The starting design is a 63-residue helical minibinder that lays its first and third helices against ComR, a helix-turn-helix transcriptional repressor from Rhodobacterales. Every structure and binding outcome here is a computed prediction, not an experimental measurement.

Target sequence: MPDQQKRQALGRPVGFDRETVLEIAMEFLWNGGFEETPVGDLIDAMGLSRSSFYAAFGSKRGVLIGALRLYSARCIELLVDINRRDDERRIKLRDMIFGLAVVGDERGCFMANCISGQARHDPEIRQIAAEHNAAVEHFLTNLLSDDGSGSRPARARVLISAAYGATLLRAAGTHRAEIEEMLDALVDRV

Starting binder: MAKLTDEELEELAGKILNDKEAFESARQELAKKLGVKPEELTMDDVFNFLYDKLVEFYGKKDD

In silico complex, binder last:
Amino acid sequence: MPDQQKRQALGRPVGFDRETVLEIAMEFLWNGGFEETPVGDLIDAMGLSRSSFYAAFGSKRGVLIGALRLYSARCIELLVDINRRDDERRIKLRDMIFGLAVVGDERGCFMANCISGQARHDPEIRQIAAEHNAAVEHFLTNLLSDDGSGSRPARARVLISAAYGATLLRAAGTHRAEIEEMLDALVDRV
Amino acid sequence: MAKLTDEELEELAGKILNDKEAFESARQELAKKLGVKPEELTMDDVFNFLYDKLVEFYGKKDD
């Protein structure tokens, strides 16, 4: 009796959902660290054979790139959902920044972790981060009032910087309530 | 020619798997070698076959 693997070897797309396995990979790498995770452990966590893994993703790096794009898409979905609400601009702005700041809690920000690690030597990862930051800047800029206190894009970048800083503080043990207080104070002043 | 790490050899084997003609050629070759029908071979069988051939060609670097 042929096993399940033989049917997949006939050159047809494998029977896994790419987004589902990338979500698993993202969580696994977020928890354990990219460099620290042996490729075999990642493959096992994703529930793939070695052949299916390499055919679909090429390498551990290929998985990281897919996971980063998924992470960015999830962050942007959060901002879209907040932006659609029938709320005051200040409330939306505060909720966007707080949501980004606590997304990983004690794990820190998945994007920031890769920026400090892999982006240093990987132009593609650097470009993904730049595109992500530009998208976030766009949402924040659109919510900031033109009150003469400075350019709206520059003020948006202050908020992005604070959100990244908040993720570092959270990872270092600063409680959520203190992060919330800090970001509330900042949003009132931009 | 410099030896390759295990991961590098696996990545190359995967690259060959994604070439439809190369994959089918390797599957036919392995089937003939083992005396089985090609459809009895899994993607893992062909992957491992390619990995072994790449080790013979490049040599495996100790990690």

From the binder's first helix, Glu7, Glu10, Glu11, Leu17 and Asn18 spread over target Val39, Arg50, Ser51, Tyr54, Ala55 and Ser59. From its third, Met43, Asp44 and Phe47 gather around target Ser51, while loop residue Thr42 touches target Gln5. Each round makes replacements in the binder's parent sequence, meaning the best design so far.

The first round pairs Glu11Phe with Asn18Trp. Glu11 rests on target Tyr54 and Ser59, and Asn18 hydrogen-bonds to the backbone of target Ala55. The replacements leave the predicted hold far looser than the parent's. No reliable pose emerges; two bulky rings may crowd this surface, and tryptophan is unlikely to reproduce the asparagine's bond.

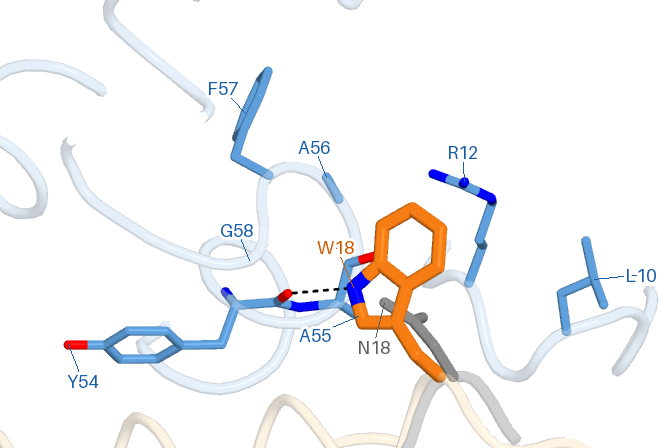
Asn18Trp near target Tyr54, Ala55 and Gly58, with the old side chain gray, the new one orange and target residues blue. Only one of the repeated predictions is pictured each time, with dashes for its possible hydrogen bonds; only those that persist from model to model count as bonds in the text.

Next come Gly14Pro and Glu39Gln. Gly14 grazes target Tyr54 and Ala55, while Glu39 sits in a loop with no lasting partner. This binder is predicted to stick far worse than the parent, and cannot be placed with confidence. Proline is the likelier cause, since it lacks the backbone NH a helix needs.

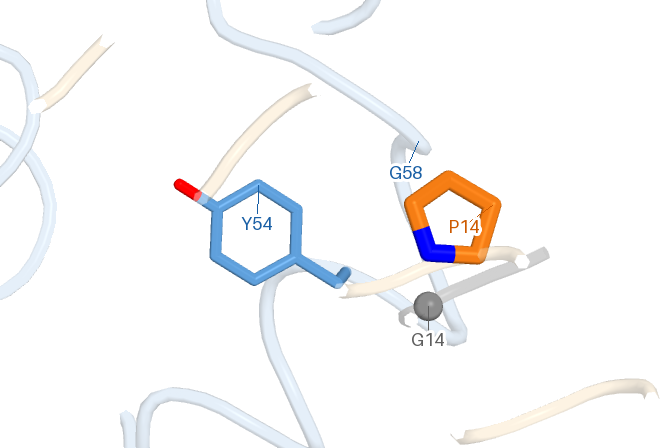
Gly14Pro beside target Tyr54 and Gly58.

Round three combines Leu17Ile and Phe47Glu. Both original side chains lean on target Ser51, and Phe47 also meets target Tyr54. The computed verdict is a large loss. With no dependable pose to inspect, I suspect the cost of putting a charge where an aromatic ring packed.

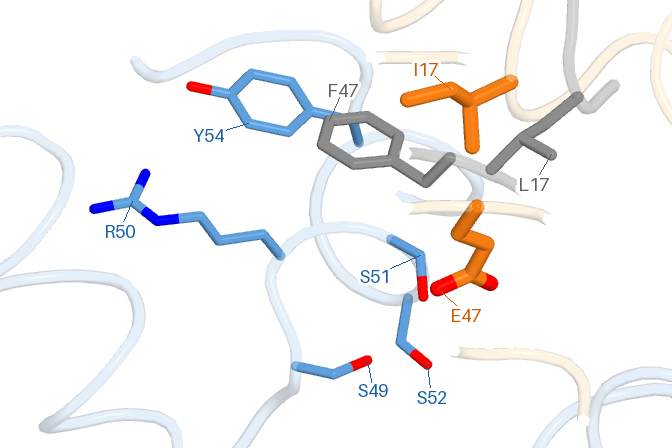
Phe47Glu and Leu17Ile around target Arg50, Ser51 and Tyr54.

Leu17Glu and Arg27His alter the leucine on target Ser51 and a second-helix arginine that brushes target Leu10. The modelled grip becomes far weaker. The binder finds no convincing position, perhaps because a carboxylate is costly to bury in the leucine's place.

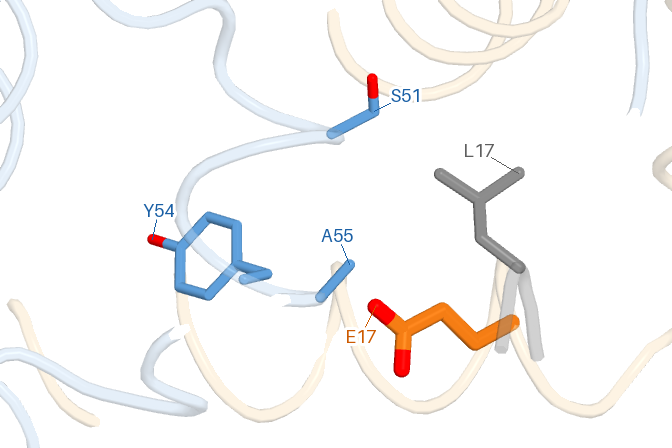
Leu17Glu near target Ser51, Tyr54 and Ala55.

Round five tries Leu17Thr and Arg27Val, at the same contacts with target Ser51 and Leu10. The variant is expected to bind less well than the parent. Val27 packs on target Leu10 and Thr42 gains target Arg7, but Thr17 has no steady partner and Met43 leaves target Ser51 for Leu10. The new packing apparently fails to repay what is lost around the serine.

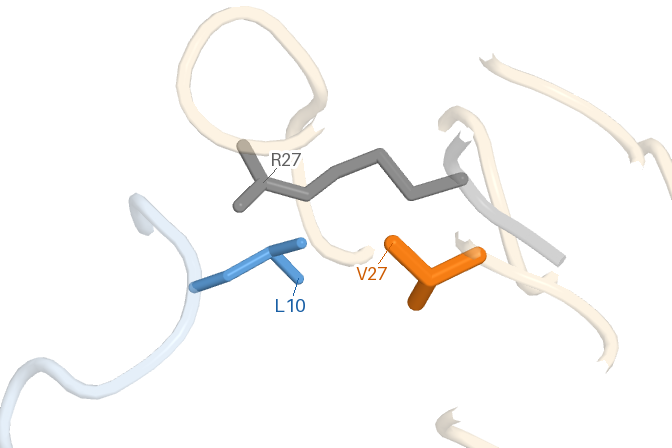
Arg27Val beside target Leu10.

Glu11Leu and Leu17Ala change the first-helix residues lying on target Tyr54 and Ser59, and on target Ser51, respectively. The prediction is a steep loss, with no trustworthy pose. Alanine may be too short at 17, or leucine too nonpolar beside the target's Ser59.

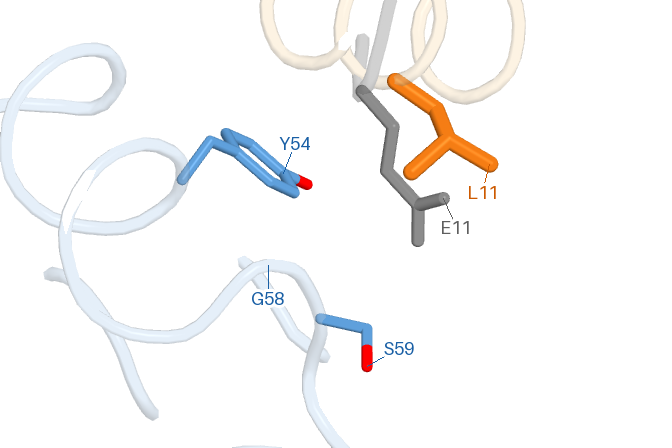
Glu11Leu near target Tyr54, Gly58 and Ser59.

Round seven brings Glu10Gln and Phe47Ile. Glu10 forms a salt bridge with target Arg50 and both hydrogen-bonds to and packs on target Tyr54, which Phe47 also touches. The predicted hold is much looser. No pose is credible, possibly because a charge pair and a flat ring disappear from one patch together.

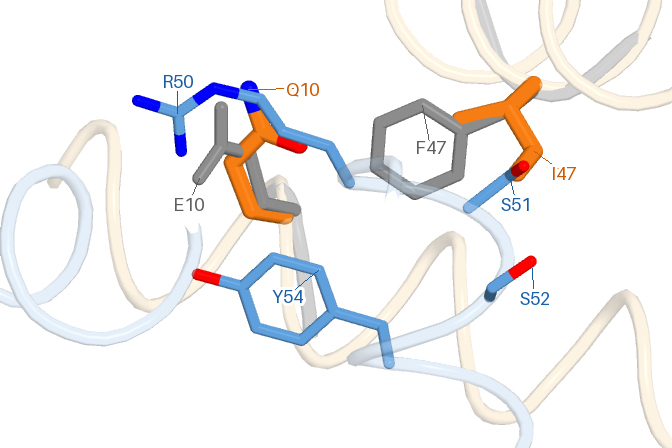
Phe47Ile and Glu10Gln around target Arg50, Ser51 and Tyr54.

Glu10Trp and Arg27Asn replace that same salt-bridging glutamate and the arginine skimming target Leu10. This binder is predicted to stick better than the parent. The pose shifts, Trp10 packs on target Arg50 and Tyr54, and Asn27 makes no steady contact. An indole suits both a guanidinium group and an aromatic neighbour, which may outweigh the lost salt bridge, though the two replacements are not separated. Both carry forward into a new parent sequence.

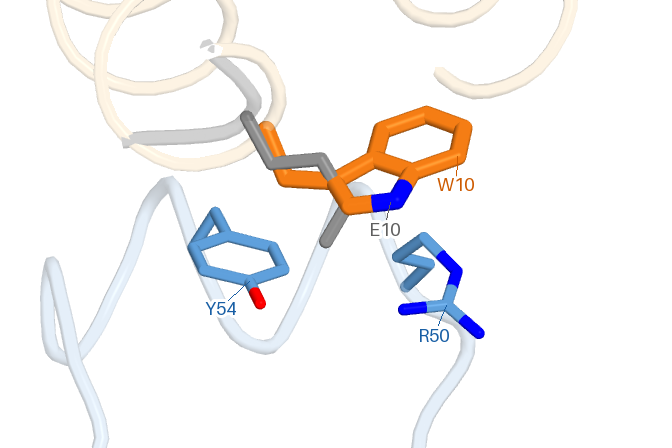
Glu10Trp beside target Arg50 and Tyr54.

Round nine tests Glu7Tyr and Phe47Gly. In this parent, Glu7 only skims target Val39, Tyr54 and Lys60, whereas Phe47 packs on target Arg50, Ser51 and Tyr54. The computed result is a loss. Tyr7 grazes target Tyr54, and Gly47 hardly reaches target Ser51. As the binder shifts, Leu17 and Met43 gain target Ala55, but Asp44 loses its hydrogen bond to target Ser51. Removing the ring probably leaves a gap at the centre of the interface.

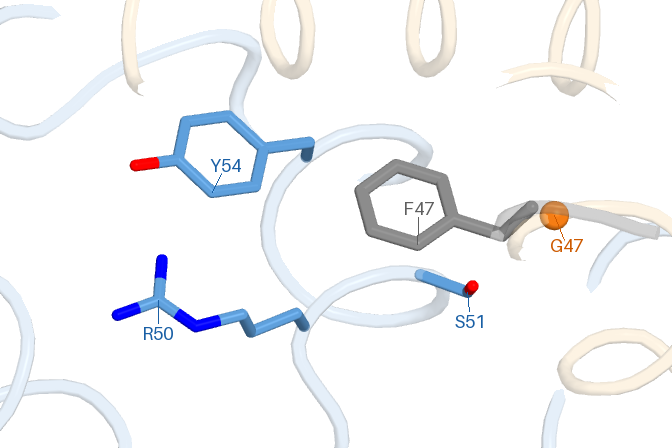
Phe47Gly near target Arg50, Ser51 and Tyr54.

Glu11Asp shortens the side chain on target Tyr54 and Ser59, while Phe23Gln removes a second-helix ring from target Leu10. Together they leave the modelled hold far looser. No confident placement results, so neither replacement can be singled out.

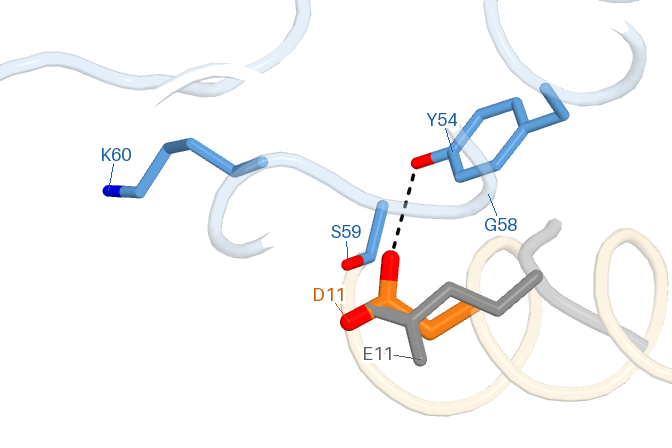
Glu11Asp near target Tyr54, Ser59 and Lys60.

Round eleven applies Glu7Ala and Asn18Ser. Glu7 touches the target only lightly, while Asn18 packs on target Ala55 and bonds to its backbone. The variant is expected to adhere less well than the parent. Ala7 brushes target Tyr54, and Ser18 loses touch, presumably being too short. In the shifted pose Asp6 forms a salt bridge with target Arg50, but Phe47 slides from target Arg50 and Tyr54 onto Ala55.

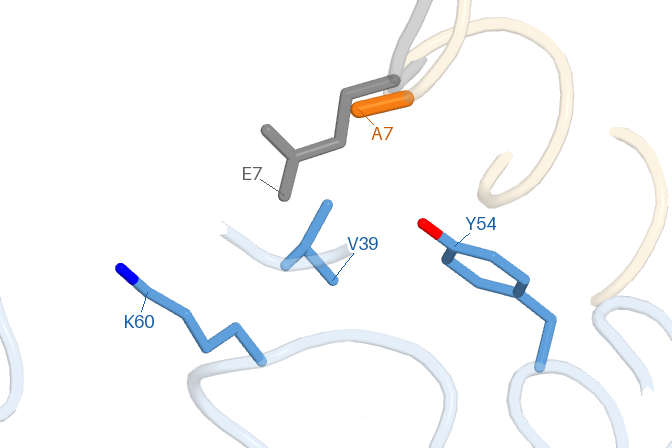
Glu7Ala near target Val39, Tyr54 and Lys60.

Asn18Leu revisits the contact with target Ala55, alongside Glu24Met at a position just grazing target Leu10. Predicted binding falls. The pose moves, Met24 has no steady partner, and Leu18 still packs on target Ala55 but cannot hydrogen-bond through its side chain. That suggests the asparagine's amide matters beyond its size.

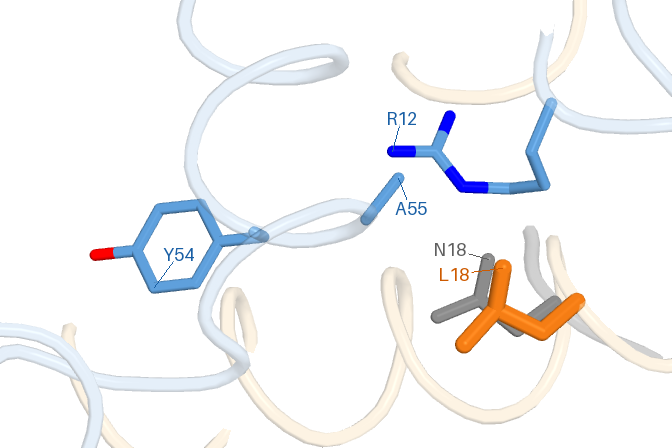
Asn18Leu near target Arg12, Tyr54 and Ala55.

Round thirteen couples Glu11Asp, at the contact with target Tyr54 and Ser59, to Glu24Leu at the fringe of target Leu10. The computed grip slackens relative to the parent. Asp11 hydrogen-bonds to target Tyr54 but gives up the packing, and Leu24 makes no lasting contact. The binder shifts, bringing Glu7 onto target Val39 and Leu17 onto target Tyr54 and Ala55, while Asn18 loses Ala55 entirely. The shorter acid may draw the helix out of position.

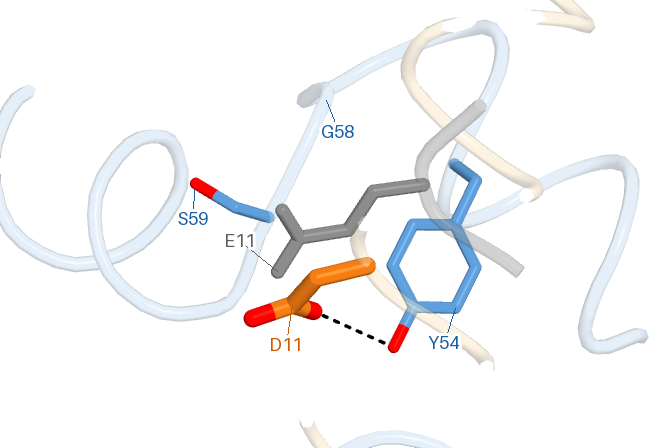
Glu11Asp beside target Tyr54, Gly58 and Ser59.

Phe23Lys and Met43Glu put charges where the parent packs on target Leu10 and on target Ser51 and Ser52, respectively. This binder is predicted to stick worse. Lys23 disengages and Glu43 scarcely meets target Ser51, although the altered pose sets Glu7 on target Val39. Both charged groups may prefer solvent to these uncharged partners.

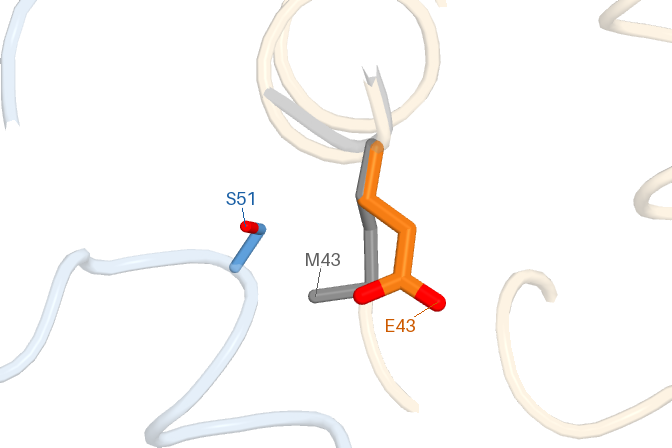
Met43Glu near target Ser51.

Round fifteen tries Phe23Tyr and Met43Arg, again at the contacts with target Leu10 and the two target serines. The modelled outcome is a loss. The pose shifts, Tyr23 holds no steady contact, and Arg43 packs on target Arg12 instead of the serines. Leaving the serines for a like-charged neighbour looks a poor exchange.

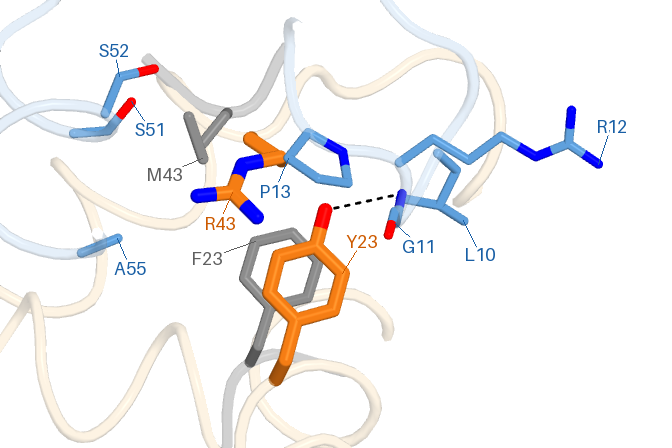
Met43Arg and Phe23Tyr near target Leu10, Arg12, Ser51 and Ser52.

Trp10Glu takes the indole off target Arg50 and Tyr54, and Phe23Lys takes the ring off target Leu10. The predicted hold is looser than the parent's. In a shifted pose, Glu10 recovers its original salt bridge, hydrogen bond and packing, Glu7 gains target Val39, and Lys23 is disengaged. This fits a preference for tryptophan at 10, though the lysine could also explain it.

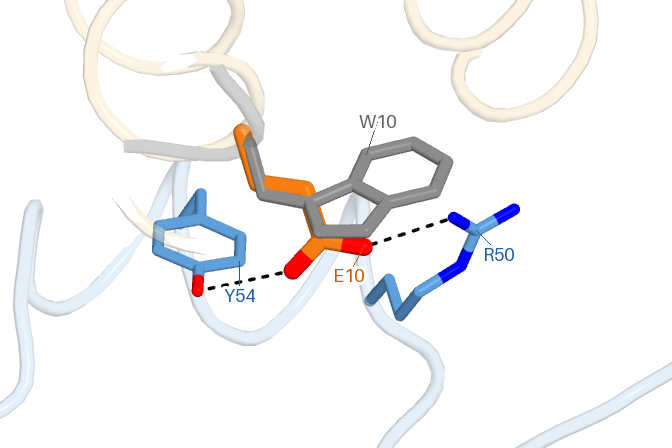
Trp10Glu beside target Arg50 and Tyr54.

Round seventeen combines Glu11Gln and Ile16Leu. Glu11 lies on target Tyr54 and Ser59, and Ile16 has no steady target contact. The variant is expected to bind better than the parent. Gln11 keeps the same packing, Leu16 stays off the target, and a shift costs Asn18 its packing on target Ala55. These contacts do not explain the gain; glutamate's reach without its charge may help, or leucine may favor the helix. Both replacements join the parent sequence.

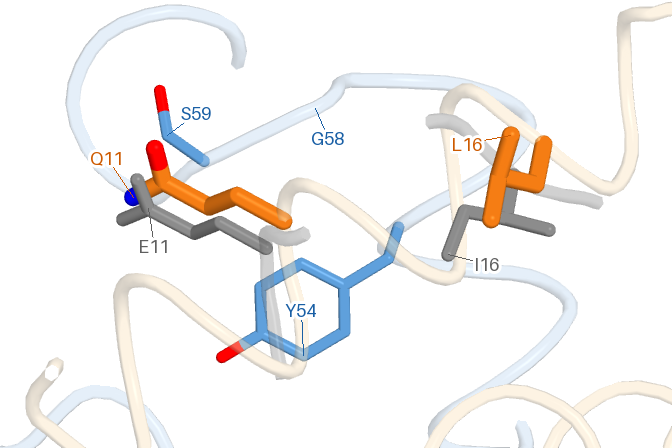
Glu11Gln and Ile16Leu, with target Tyr54, Gly58 and Ser59.

Phe23Ala and Met43Gln follow. By now Phe23 merely brushes target Arg7, while Met43 packs on target Pro13, Ser51 and Ser52. The computed verdict is a gain. Gln43 hydrogen-bonds to both target serines, packs on target Gln8 and Ser51, and forms a backbone-to-backbone hydrogen bond with that Gln8. Ala23 grazes target Leu10, and the shifted pose settles Asn18 on target Ala55, Asn27 on target Leu10 and Thr42 on target Arg7. A neutral amide plausibly suits the serine hydroxyls, while the smaller alanine may make room for the target's N-terminal loop. Both replacements are kept.

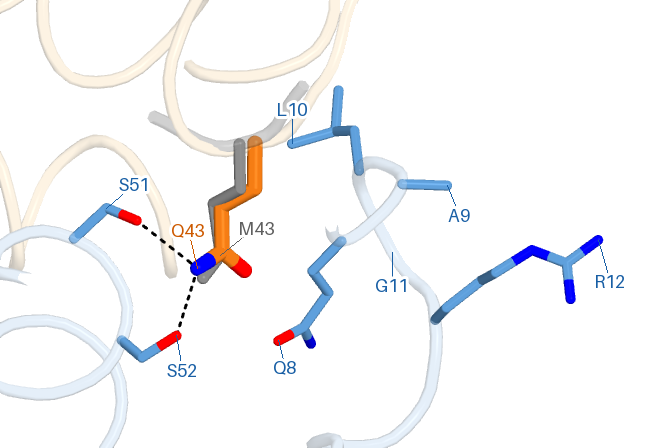
Met43Gln among target Gln8, Leu10, Ser51 and Ser52.

That variant is the best of the run, carrying Glu10Trp, Glu11Gln, Ile16Leu, Phe23Ala, Arg27Asn and Met43Gln. It is predicted to bind far better than the starting design, with a confidently modelled interface.

Final binder: MAKLTDEELWQLAGKLLNDKEAAESANQELAKKLGVKPEELTQDDVFNFLYDKLVEFYGKKDD

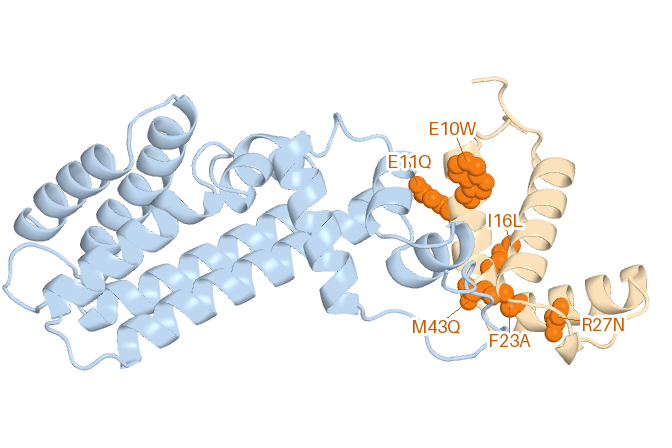
The final complex, with the target pale blue, the binder pale orange and side chains that differ from the start as orange spheres.

Since replacements always came in pairs, the preferences at single positions remain inferences. The predictions favor a binder that covers target Arg50, Ser51 and Tyr54 with aromatic rings, tryptophan at binder position 10 and phenylalanine at 47. Around these they favor polar side chains of the right reach: Gln11 on target Tyr54 and Ser59, Asn18 at the backbone of target Ala55, Gln43 at target Ser51 and Ser52, and Asp44 at target Ser51. Binder Glu7 adds a hydrogen bond to target Tyr54, while Asn27, Thr42 and Gln43 engage the target's N-terminal loop. Position 23 does not appear to need a ring, at least alongside Gln43.

The predictions weigh against proline at binder position 14, either charge at 43, a shorter or hydrophobic residue at 11, and giving up the amide at 18 or the ring at 47. They also favor keeping Leu17, since every variant replacing it fares worse, even though it is not among the final design's main contacts.